# Nanobody substitutions against an Actinomycetes calcium binding protein

The target is a calcium binding protein from Actinomycetes: MASTGSAALEAMIEEATVDTDDYDDERAGLFNMIEEHLAVPFTTTVLGVEVTVRKIDLTADSIVAVCTRGHHRQKIDLLDLPLPTPAPDGAGWIDAYRHWAGR

The starting binder is a nanobody, numbered sequentially along its chain: QVQLQESGGGLVQAGGSLRLSCAASAANVTFGAMGWYRQAPGKERAAAAAALRNGATFAADSVKGRFTISRDNAKNTVYLQMNSLKPEDTAVYYCAALDARPAVKEYWGQGTQVTVSS

The predicted pose of the binder on its target:
């Protein structure tokens, strides 16, 4: 299991980015995999404040989590979102996205 | 190593205002979130407010409408404007910063005392 995580993440990225032409296209591919597989809603905390992730969304230059707390709706860059323990089903695709973004 | 330095605490009468500042020493790093916890005497430390890299903010119900959080990403600095202060706001206020890349790390300041007298 050690070190095979990076190879597994690269394989996931390759799957998500089949027939892509540029960086924006690759991001959209990863977004599609996350949208398909990530179990929502789930709760997590940001500096002790609990928020509920309702969905993910694609912007021009990022993937964001659409989060609520009470009547307030906010977007959090997915790269900045702490995942809860245990992680929601499909969170491996968020890990793949983080790996891709750190290339 | 990340260091957080708070300033702006002190003694103020009820109904007054204070502005807290917290600067993070970290080259070329913008944290995903910066914010404030507080710990009142005899109480557990609790979240007060958080500001995200993109400008989104969250606040605890107890301070909503009275405290305003803001941040300056270029300076790695977060601010807490505290208005309409009440004696129950008396606490040590701790700056915190969150880095979620690659693993979640929270960083904490040493704390600054806010005392609200009646």
């Amino acid at each position: 299991m050690a070190s095979t995580g990076s190879a597994a993440l690269e394989a996931m990225i390759e799957e998500a980015t089949v027939d892509t032409d540029d960086y924006d296209d690759e991001r959209a591919g990863l977004f599609n995999m996350i949208e398909e597989h990530l179990a929502v809603p789930f709760t997590t905390t940001v500096l002790g404040v609990e928020v509920t992730v309702r969905k993910i969304d694609l912007t021009a230059d990022s993937i964001v989590a659409v989060c609520t707390r009470g009547h307030h709706r906010q977007k959090i860059d997915l790269l900045d979102l702490p995942l809860p323990t245990p992680a929601p089903d499909g969170a491996g695709w968020i890990d793949a996205y983080r790996h891709w973004a750190g290339r | 190593q990340v260091q957080l330095q708070e300033s702006g605490g002190g003694l103020v009468q009820a109904g007054g205002s204070l502005r807290l500042s917290c600067a993070a020493s970290a080259a070329n790093v913008t944290f995903g979130a910066m914010g404030w916890y507080r710990q009142a005497p005899g109480k557990e430390r609790a979240a007060a407010a958080a500001a995200l890299r993109n400008g989104a903010t969250f606040a605890a119900d107890s301070v909503k409408g009275r405290f305003t959080i803001s941040r300056d990403n270029a300076k790695n600095t977060v601010y807490l404007q505290m208005n309409s202060l009440k004696p129950e706001d008396t606490a040590v206020y701790y700056c915190a910063a969150l880095d979620a890349r690659p693993a979640v790390k929270e960083y904490w300041g040493q704390g600054t005392q806010v005392t609200v007298s009646s």

Every structure and every effect on binding described here comes from computation, not from experiment.

## Design 1: Phe58 to Val

Problem: The binder's Phe58, in CDR2, rests against target Val49, Val51, Arg69, Gln74 and Ile76. Is Phe58 to Val bad news for predicted binding?

Solution: No, it's neutral news, and the starting design remains the running best. Valine reaches only target Val49 and Val51, while the backbone of binder Thr57 gains a hydrogen bond to target Gln74. Covering those valines may be the ring's main contribution.

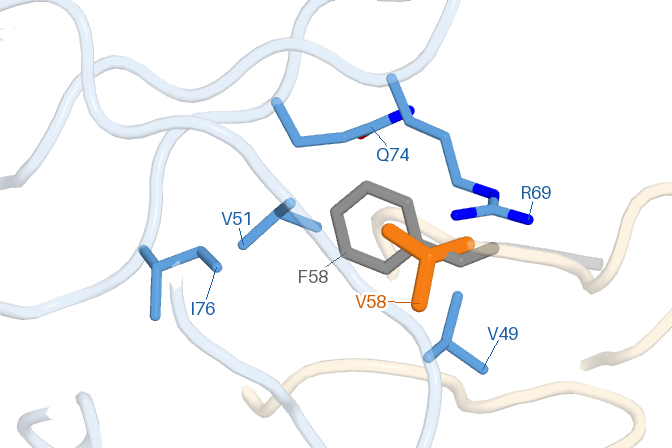
Phe58 to Val, with the old side chain gray, the new one orange, and target Val49, Val51, Arg69, Gln74 and Ile76 blue. Only one of the repeated predictions is pictured each time, with dashes for its possible hydrogen bonds; only those that persist from model to model count as bonds in the text.

## Design 2: Phe58 to Gly

Problem: Phe58 to Gly removes the same binder side chain entirely from target Val49, Val51 and their neighbors. Is predicted binding worse or better?

Solution: Far worse, so phenylalanine stays. The nanobody can no longer be placed reliably on the target. The position seems to need some hydrophobic bulk, and glycine may also loosen the backbone.

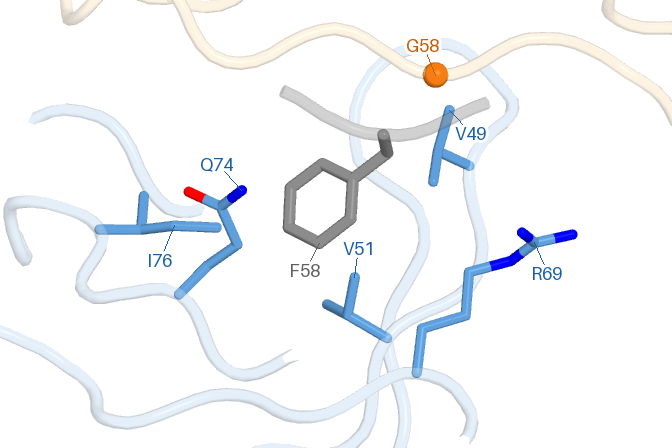
Phe58 to Gly beside target Val49, Val51, Arg69, Gln74 and Ile76.

## Design 3: Ala33 to Leu

Problem: The binder's Ala33, in CDR1, sits against target Leu47. Good or bad for modelled binding: Ala33 to Leu?

Solution: Very bad, and the substitution is dropped. No dependable bound structure emerges. Leucine matches its partner's hydrophobic character but is probably too large for the space.

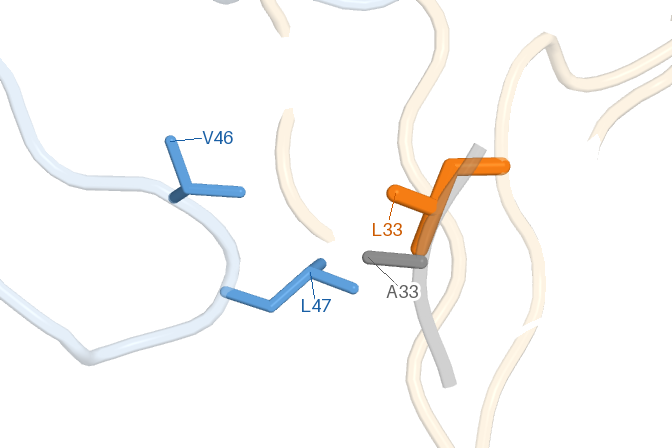
Ala33 to Leu beside target Val46 and Leu47.

## Design 4: Arg53 to Ala

Problem: The binder's Arg53, in CDR2, forms a salt bridge with target Asp80. Is the Arg53 to Ala variant predicted to bind less or more avidly than the running best?

Solution: Far less avidly, so arginine stays. The binding arrangement becomes uncertain, suggesting that this charge pair anchors the loop.

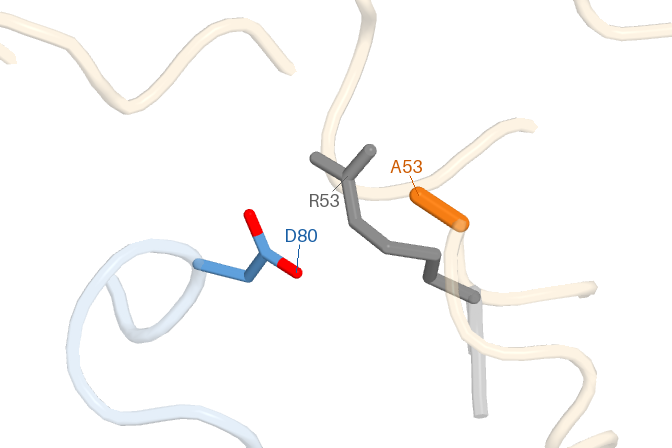
Arg53 to Ala beside target Asp80.

## Design 5: Leu98 to Thr

Problem: The binder's Leu98, in CDR3, contacts target Leu47 and Pro82. Frankly, is Leu98 to Thr bad news for binding?

Solution: Yes, predicted binding suffers, and the running best stands. Threonine keeps target Leu47 but loses Pro82. Binder Glu106 also leaves target Leu47, and binder Ala100 loses its backbone hydrogen bond to target Arg98. A short, polar side chain that branches near the backbone probably spans this hydrophobic patch poorly.

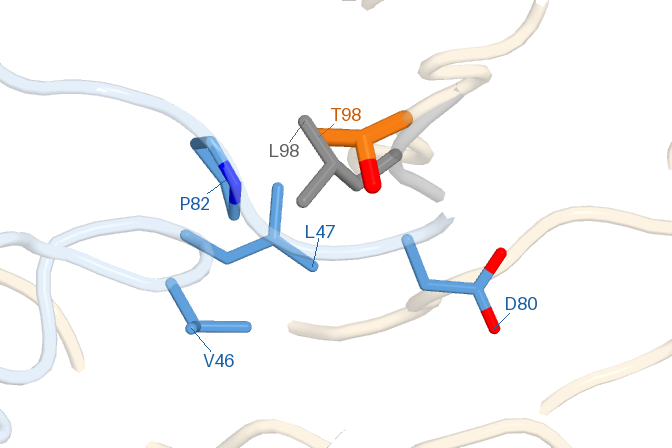
Leu98 to Thr beside target Val46, Leu47, Asp80 and Pro82.

## Design 6: Ala96 to Ile

Problem: The binder's Ala96, in CDR3, only grazes target Leu47. Is computed binding worse or better with Ala96 to Ile?

Solution: Worse, so alanine stays. Isoleucine does settle against target Leu47, but binder Tyr37, Ala56 and Phe58 lose their packing against target Gly48, Gln74 and Ile76, respectively. The added bulk may push the rest of the interface out of alignment.

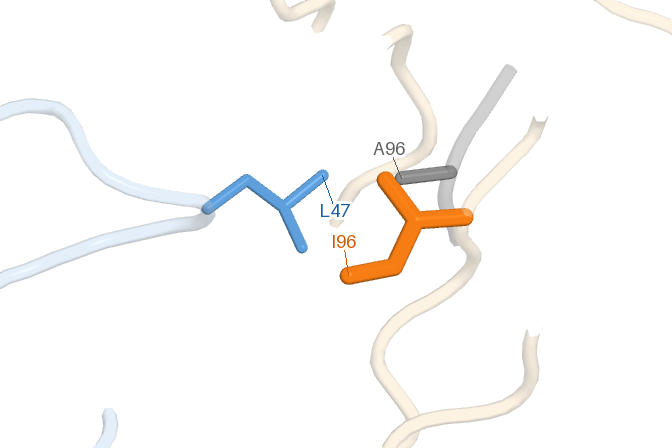
Ala96 to Ile beside target Leu47.

## Design 7: Gly32 to Asn

Problem: The binder's Gly32, in CDR1, lies just within reach of target Asp80. Good or bad for predicted binding: Gly32 to Asn?

Solution: Very bad, and glycine is retained. There is no trustworthy complex to inspect. The loop may need glycine's small size or its unusual backbone freedom.

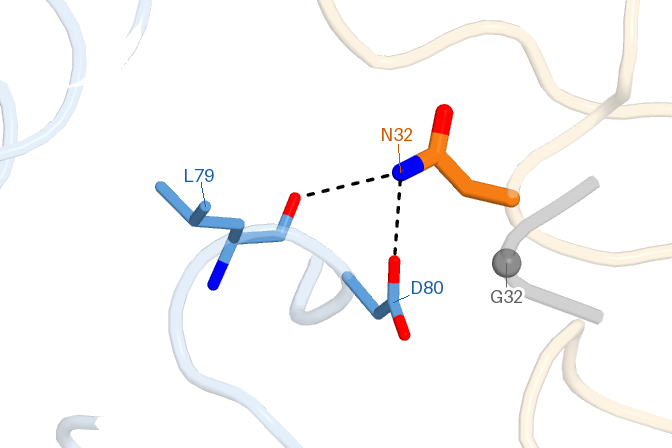
Gly32 to Asn beside target Leu79 and Asp80.

## Design 8: Leu98 to Met

Problem: The binder's Leu98 spans target Leu47 and Pro82. Is the Leu98 to Met variant expected to bind less or more avidly than the running best?

Solution: More avidly, and it becomes the running best. Methionine keeps the same partners, and binder Leu52 now reaches target Val46. A flexible, unbranched hydrophobic chain probably lets the surfaces fit more closely.

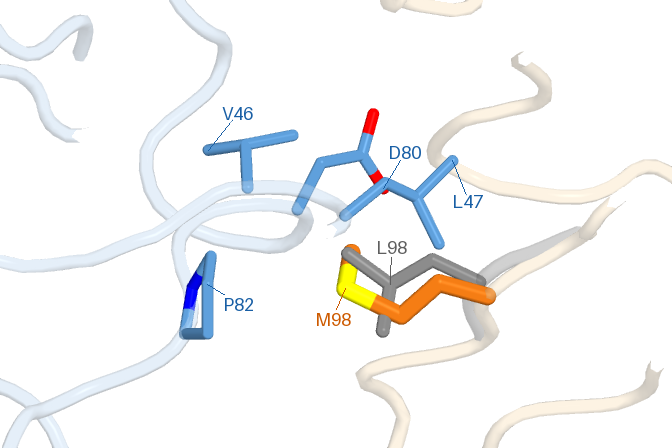
Leu98 to Met beside target Val46, Leu47, Asp80 and Pro82.

## Design 9: Arg101 to Ser

Problem: In the running best, CDR3 residue Arg101 forms salt bridges with target Asp77 and Asp80, lies against target Leu79 and hydrogen bonds to its backbone. Is Arg101 to Ser bad news for binding?

Solution: No, good news: predicted binding rises, and Ser101 joins Met98 in the running best. Serine only brushes target Leu79 and Arg98. Binder Phe58 loses contact with target Arg69, and binder Ala100 its backbone hydrogen bond to target Arg98. These losses do not explain the gain. Possibly a long, positive side chain is costly to hold near target Arg98.

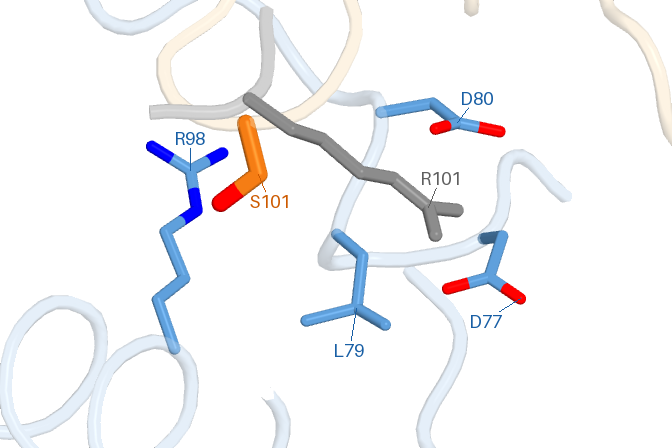
Arg101 to Ser beside target Asp77, Leu79, Asp80 and Arg98.

## Design 10: Asn54 to Ala

Problem: The binder's Asn54, in CDR2, hydrogen bonds to the backbone of target Lys75. Is modelled binding worse or better with Asn54 to Ala?

Solution: Far worse, so asparagine stays. Alanine finds no lasting partner, binder Ala50 and Leu52 leave target Val46, and binder Thr57 loses a backbone hydrogen bond to target His72. The asparagine appears to hold much of CDR2 in position.

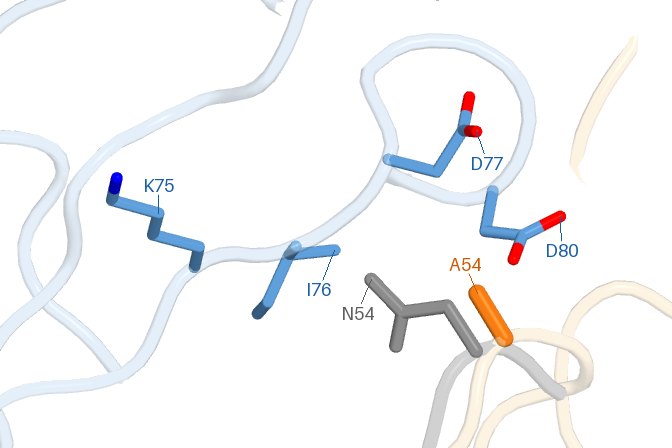
Asn54 to Ala beside target Lys75, Ile76, Asp77 and Asp80.

## Design 11: Ala56 to Glu

Problem: The binder's Ala56, in CDR2, tucks against target Gln74. Good or bad for computed binding: Ala56 to Glu?

Solution: Very bad, and it is not kept. Glutamate adds a hydrogen bond to the contact with target Gln74. However, target Val46 exchanges binder Ala50 and Leu52 for Phe58 and Met98, and binder Ala47 leaves target Val49. Accommodating a larger, charged group probably costs more than the new bond returns.

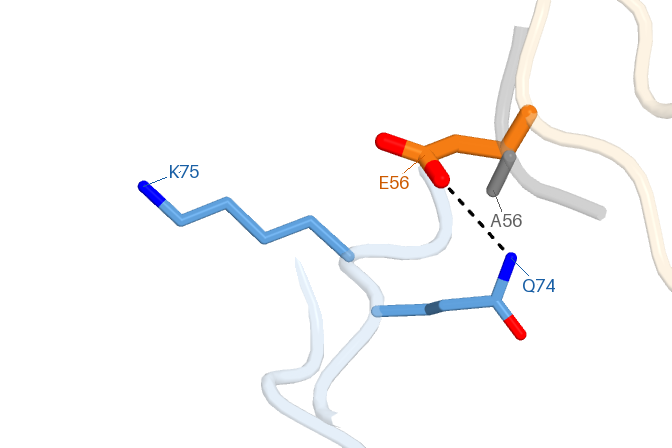
Ala56 to Glu beside target Gln74 and Lys75.

## Design 12: Ser101 to Val

Problem: The binder's Ser101 skims target Leu79 and Arg98. Is the Ser101 to Val variant predicted to bind less or more avidly than the running best?

Solution: About equally avidly, so serine stays. Valine makes fuller contact with both residues, suggesting that extra packing here is worth little.

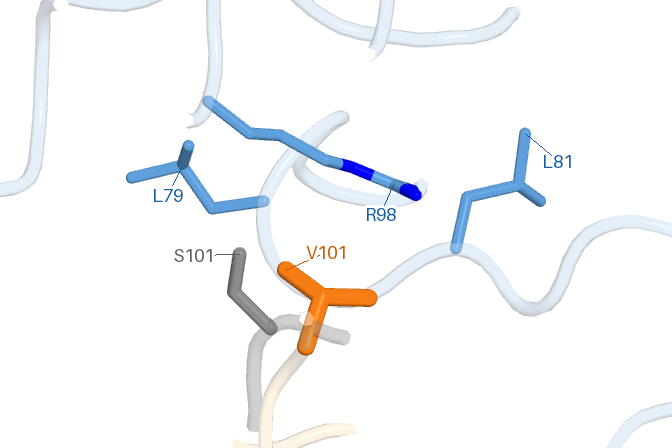
Ser101 to Val beside target Leu79, Leu81 and Arg98.

## Design 13: Asn54 to Asp

Problem: The binder's Asn54 bonds to the backbone of target Lys75, and aspartate has nearly the same shape. Plainly put, is Asn54 to Asp bad news for binding?

Solution: Yes, predicted binding suffers greatly, and the running best stands. Aspartate scarcely reaches target Lys75. Among other shifts, binder Thr57 and Phe58 lose target His72, and binder Lys64 approaches the similarly charged target Arg69. The position likely needs a hydrogen bond donor, which neither the aspartate nor the alanine side chain supplies.

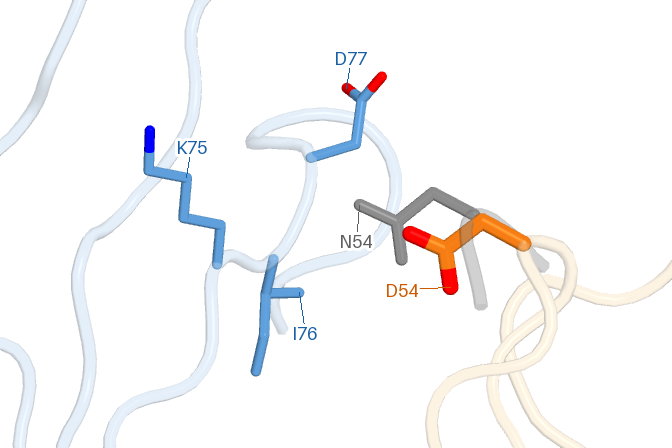
Asn54 to Asp beside target Lys75, Ile76 and Asp77.

## Design 14: Met98 to Ile

Problem: The binder's Met98 lies across target Leu47 and Pro82. Is predicted binding worse or better with Met98 to Ile?

Solution: Far worse, so methionine stays. The model yields no convincing bound arrangement. Isoleucine, like threonine, branches at the beta carbon, so shape seems to matter here as well as hydrophobicity.

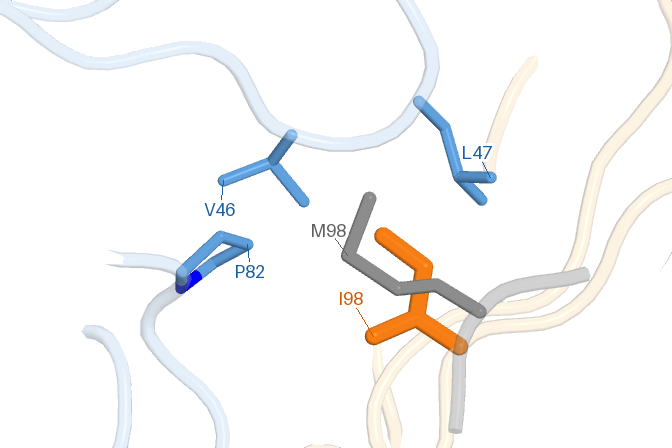
Met98 to Ile beside target Val46, Leu47 and Pro82.

## Design 15: Ala97 to Val

Problem: The binder's Ala97, in CDR3, has only marginal contact with target Leu47. Good or bad for modelled binding: Ala97 to Val?

Solution: Bad, and it is dropped. Valine's contact is just as marginal. Binder Phe58 and Met98 gain target Arg69 and Val46, respectively, while binder Tyr37 loses a hydrogen bond to the backbone of target Leu47. The harm is probably indirect, perhaps a shift at the base of CDR3.

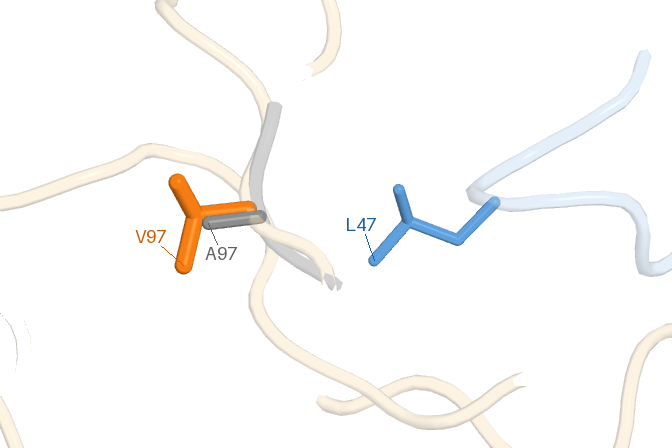
Ala97 to Val beside target Leu47.

## Design 16: Met34 to Leu

Problem: The binder's Met34, in CDR1, hardly meets target Leu47. Is the Met34 to Leu variant expected to bind less or more avidly than the running best?

Solution: More avidly, and Leu34 is carried forward. Leucine remains peripheral, but binder Ala96 now rests against target Leu47. Binder Tyr37 loses the same hydrogen bond as in design 15, so that loss alone does not decide the outcome. Leucine may act by adjusting the nanobody's internal packing.

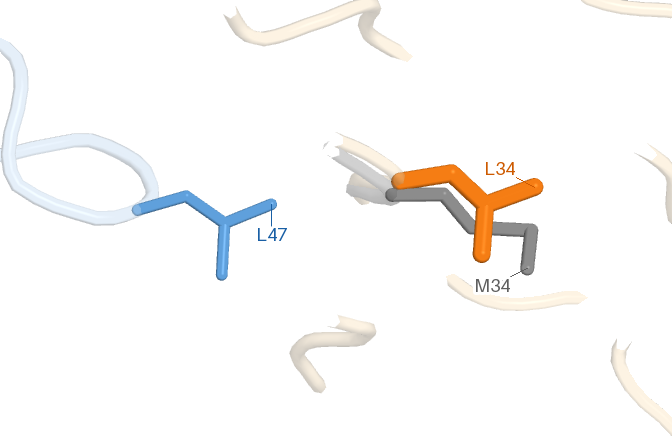
Met34 to Leu beside target Leu47.

## Design 17: Gly32 to Thr

Problem: The binder's Gly32 still only grazes target Asp80. Is Gly32 to Thr bad news for binding?

Solution: Yes, computed binding suffers, so glycine stays. Threonine makes fuller contact with target Asp80, to no benefit. As with asparagine, a side chain here may crowd the site or strain CDR1.

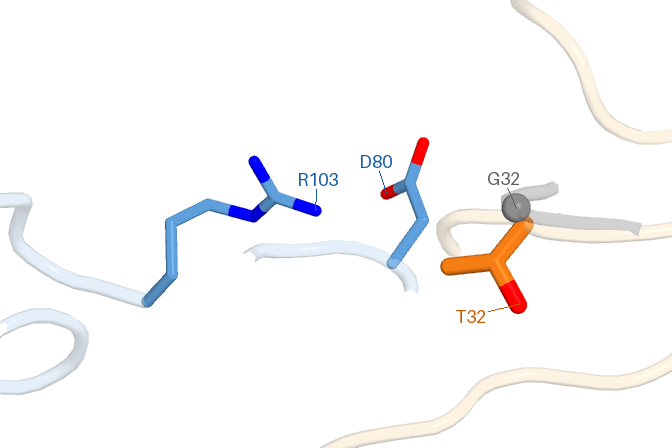
Gly32 to Thr beside target Asp80 and Arg103.

## Design 18: Ser101 to Gln

Problem: The binder's Ser101 now rests against target Arg98 and hydrogen bonds to the backbone of target Arg103. Is predicted binding worse or better with Ser101 to Gln?

Solution: Neither; it is essentially unchanged, and serine stays. Glutamine keeps target Arg98 and bonds to the backbone of target Leu79 instead. The position seems to accept varied uncharged side chains.

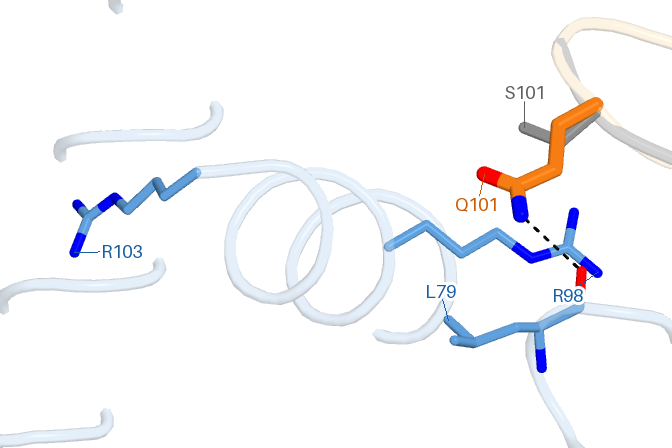
Ser101 to Gln beside target Leu79, Arg98 and Arg103.

## The resulting nanobody

The overall best combines Leu98 to Met, Arg101 to Ser and Met34 to Leu. It is predicted to bind far better than the starting design, with a confidently modelled interface.

Its sequence is: QVQLQESGGGLVQAGGSLRLSCAASAANVTFGALGWYRQAPGKERAAAAAALRNGATFAADSVKGRFTISRDNAKNTVYLQMNSLKPEDTAVYYCAAMDASPAVKEYWGQGTQVTVSS

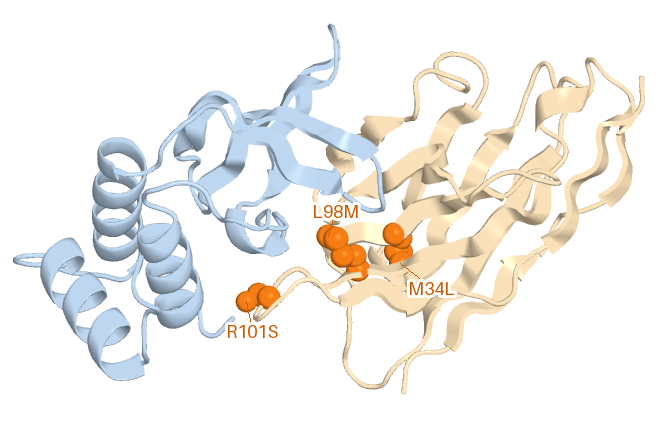
The whole final complex, with the target pale blue, the binder pale orange, and the substituted Leu34, Met98 and Ser101 side chains as orange spheres.

## What this target wants from a binder

The predictions favor a close, largely hydrophobic fit around target Leu47, provided by binder Ala33, Tyr37, Ala50, Ala96 and Met98. Position 98 also reaches target Pro82 and does best with methionine, followed by leucine. Behind this surface, leucine is preferred to methionine at position 34.

In CDR2, they favor Arg53 for its salt bridge to target Asp80, Asn54 as a donor to the backbone of target Lys75, and a hydrophobic residue at 58, phenylalanine or valine, over target Val49 and Val51. At binder position 101, uncharged serine, valine and glutamine fare alike, and serine outperforms arginine despite the lost salt bridges.

The predictions argue against enlarging binder Gly32, Ala33, Ala96 or Ala97, placing acidic residues at 54 or 56, cutting positions 53 or 54 to alanine or 58 to glycine, and using beta-branched residues at 98. They favor preserving the fit of the whole interface over adding a local contact.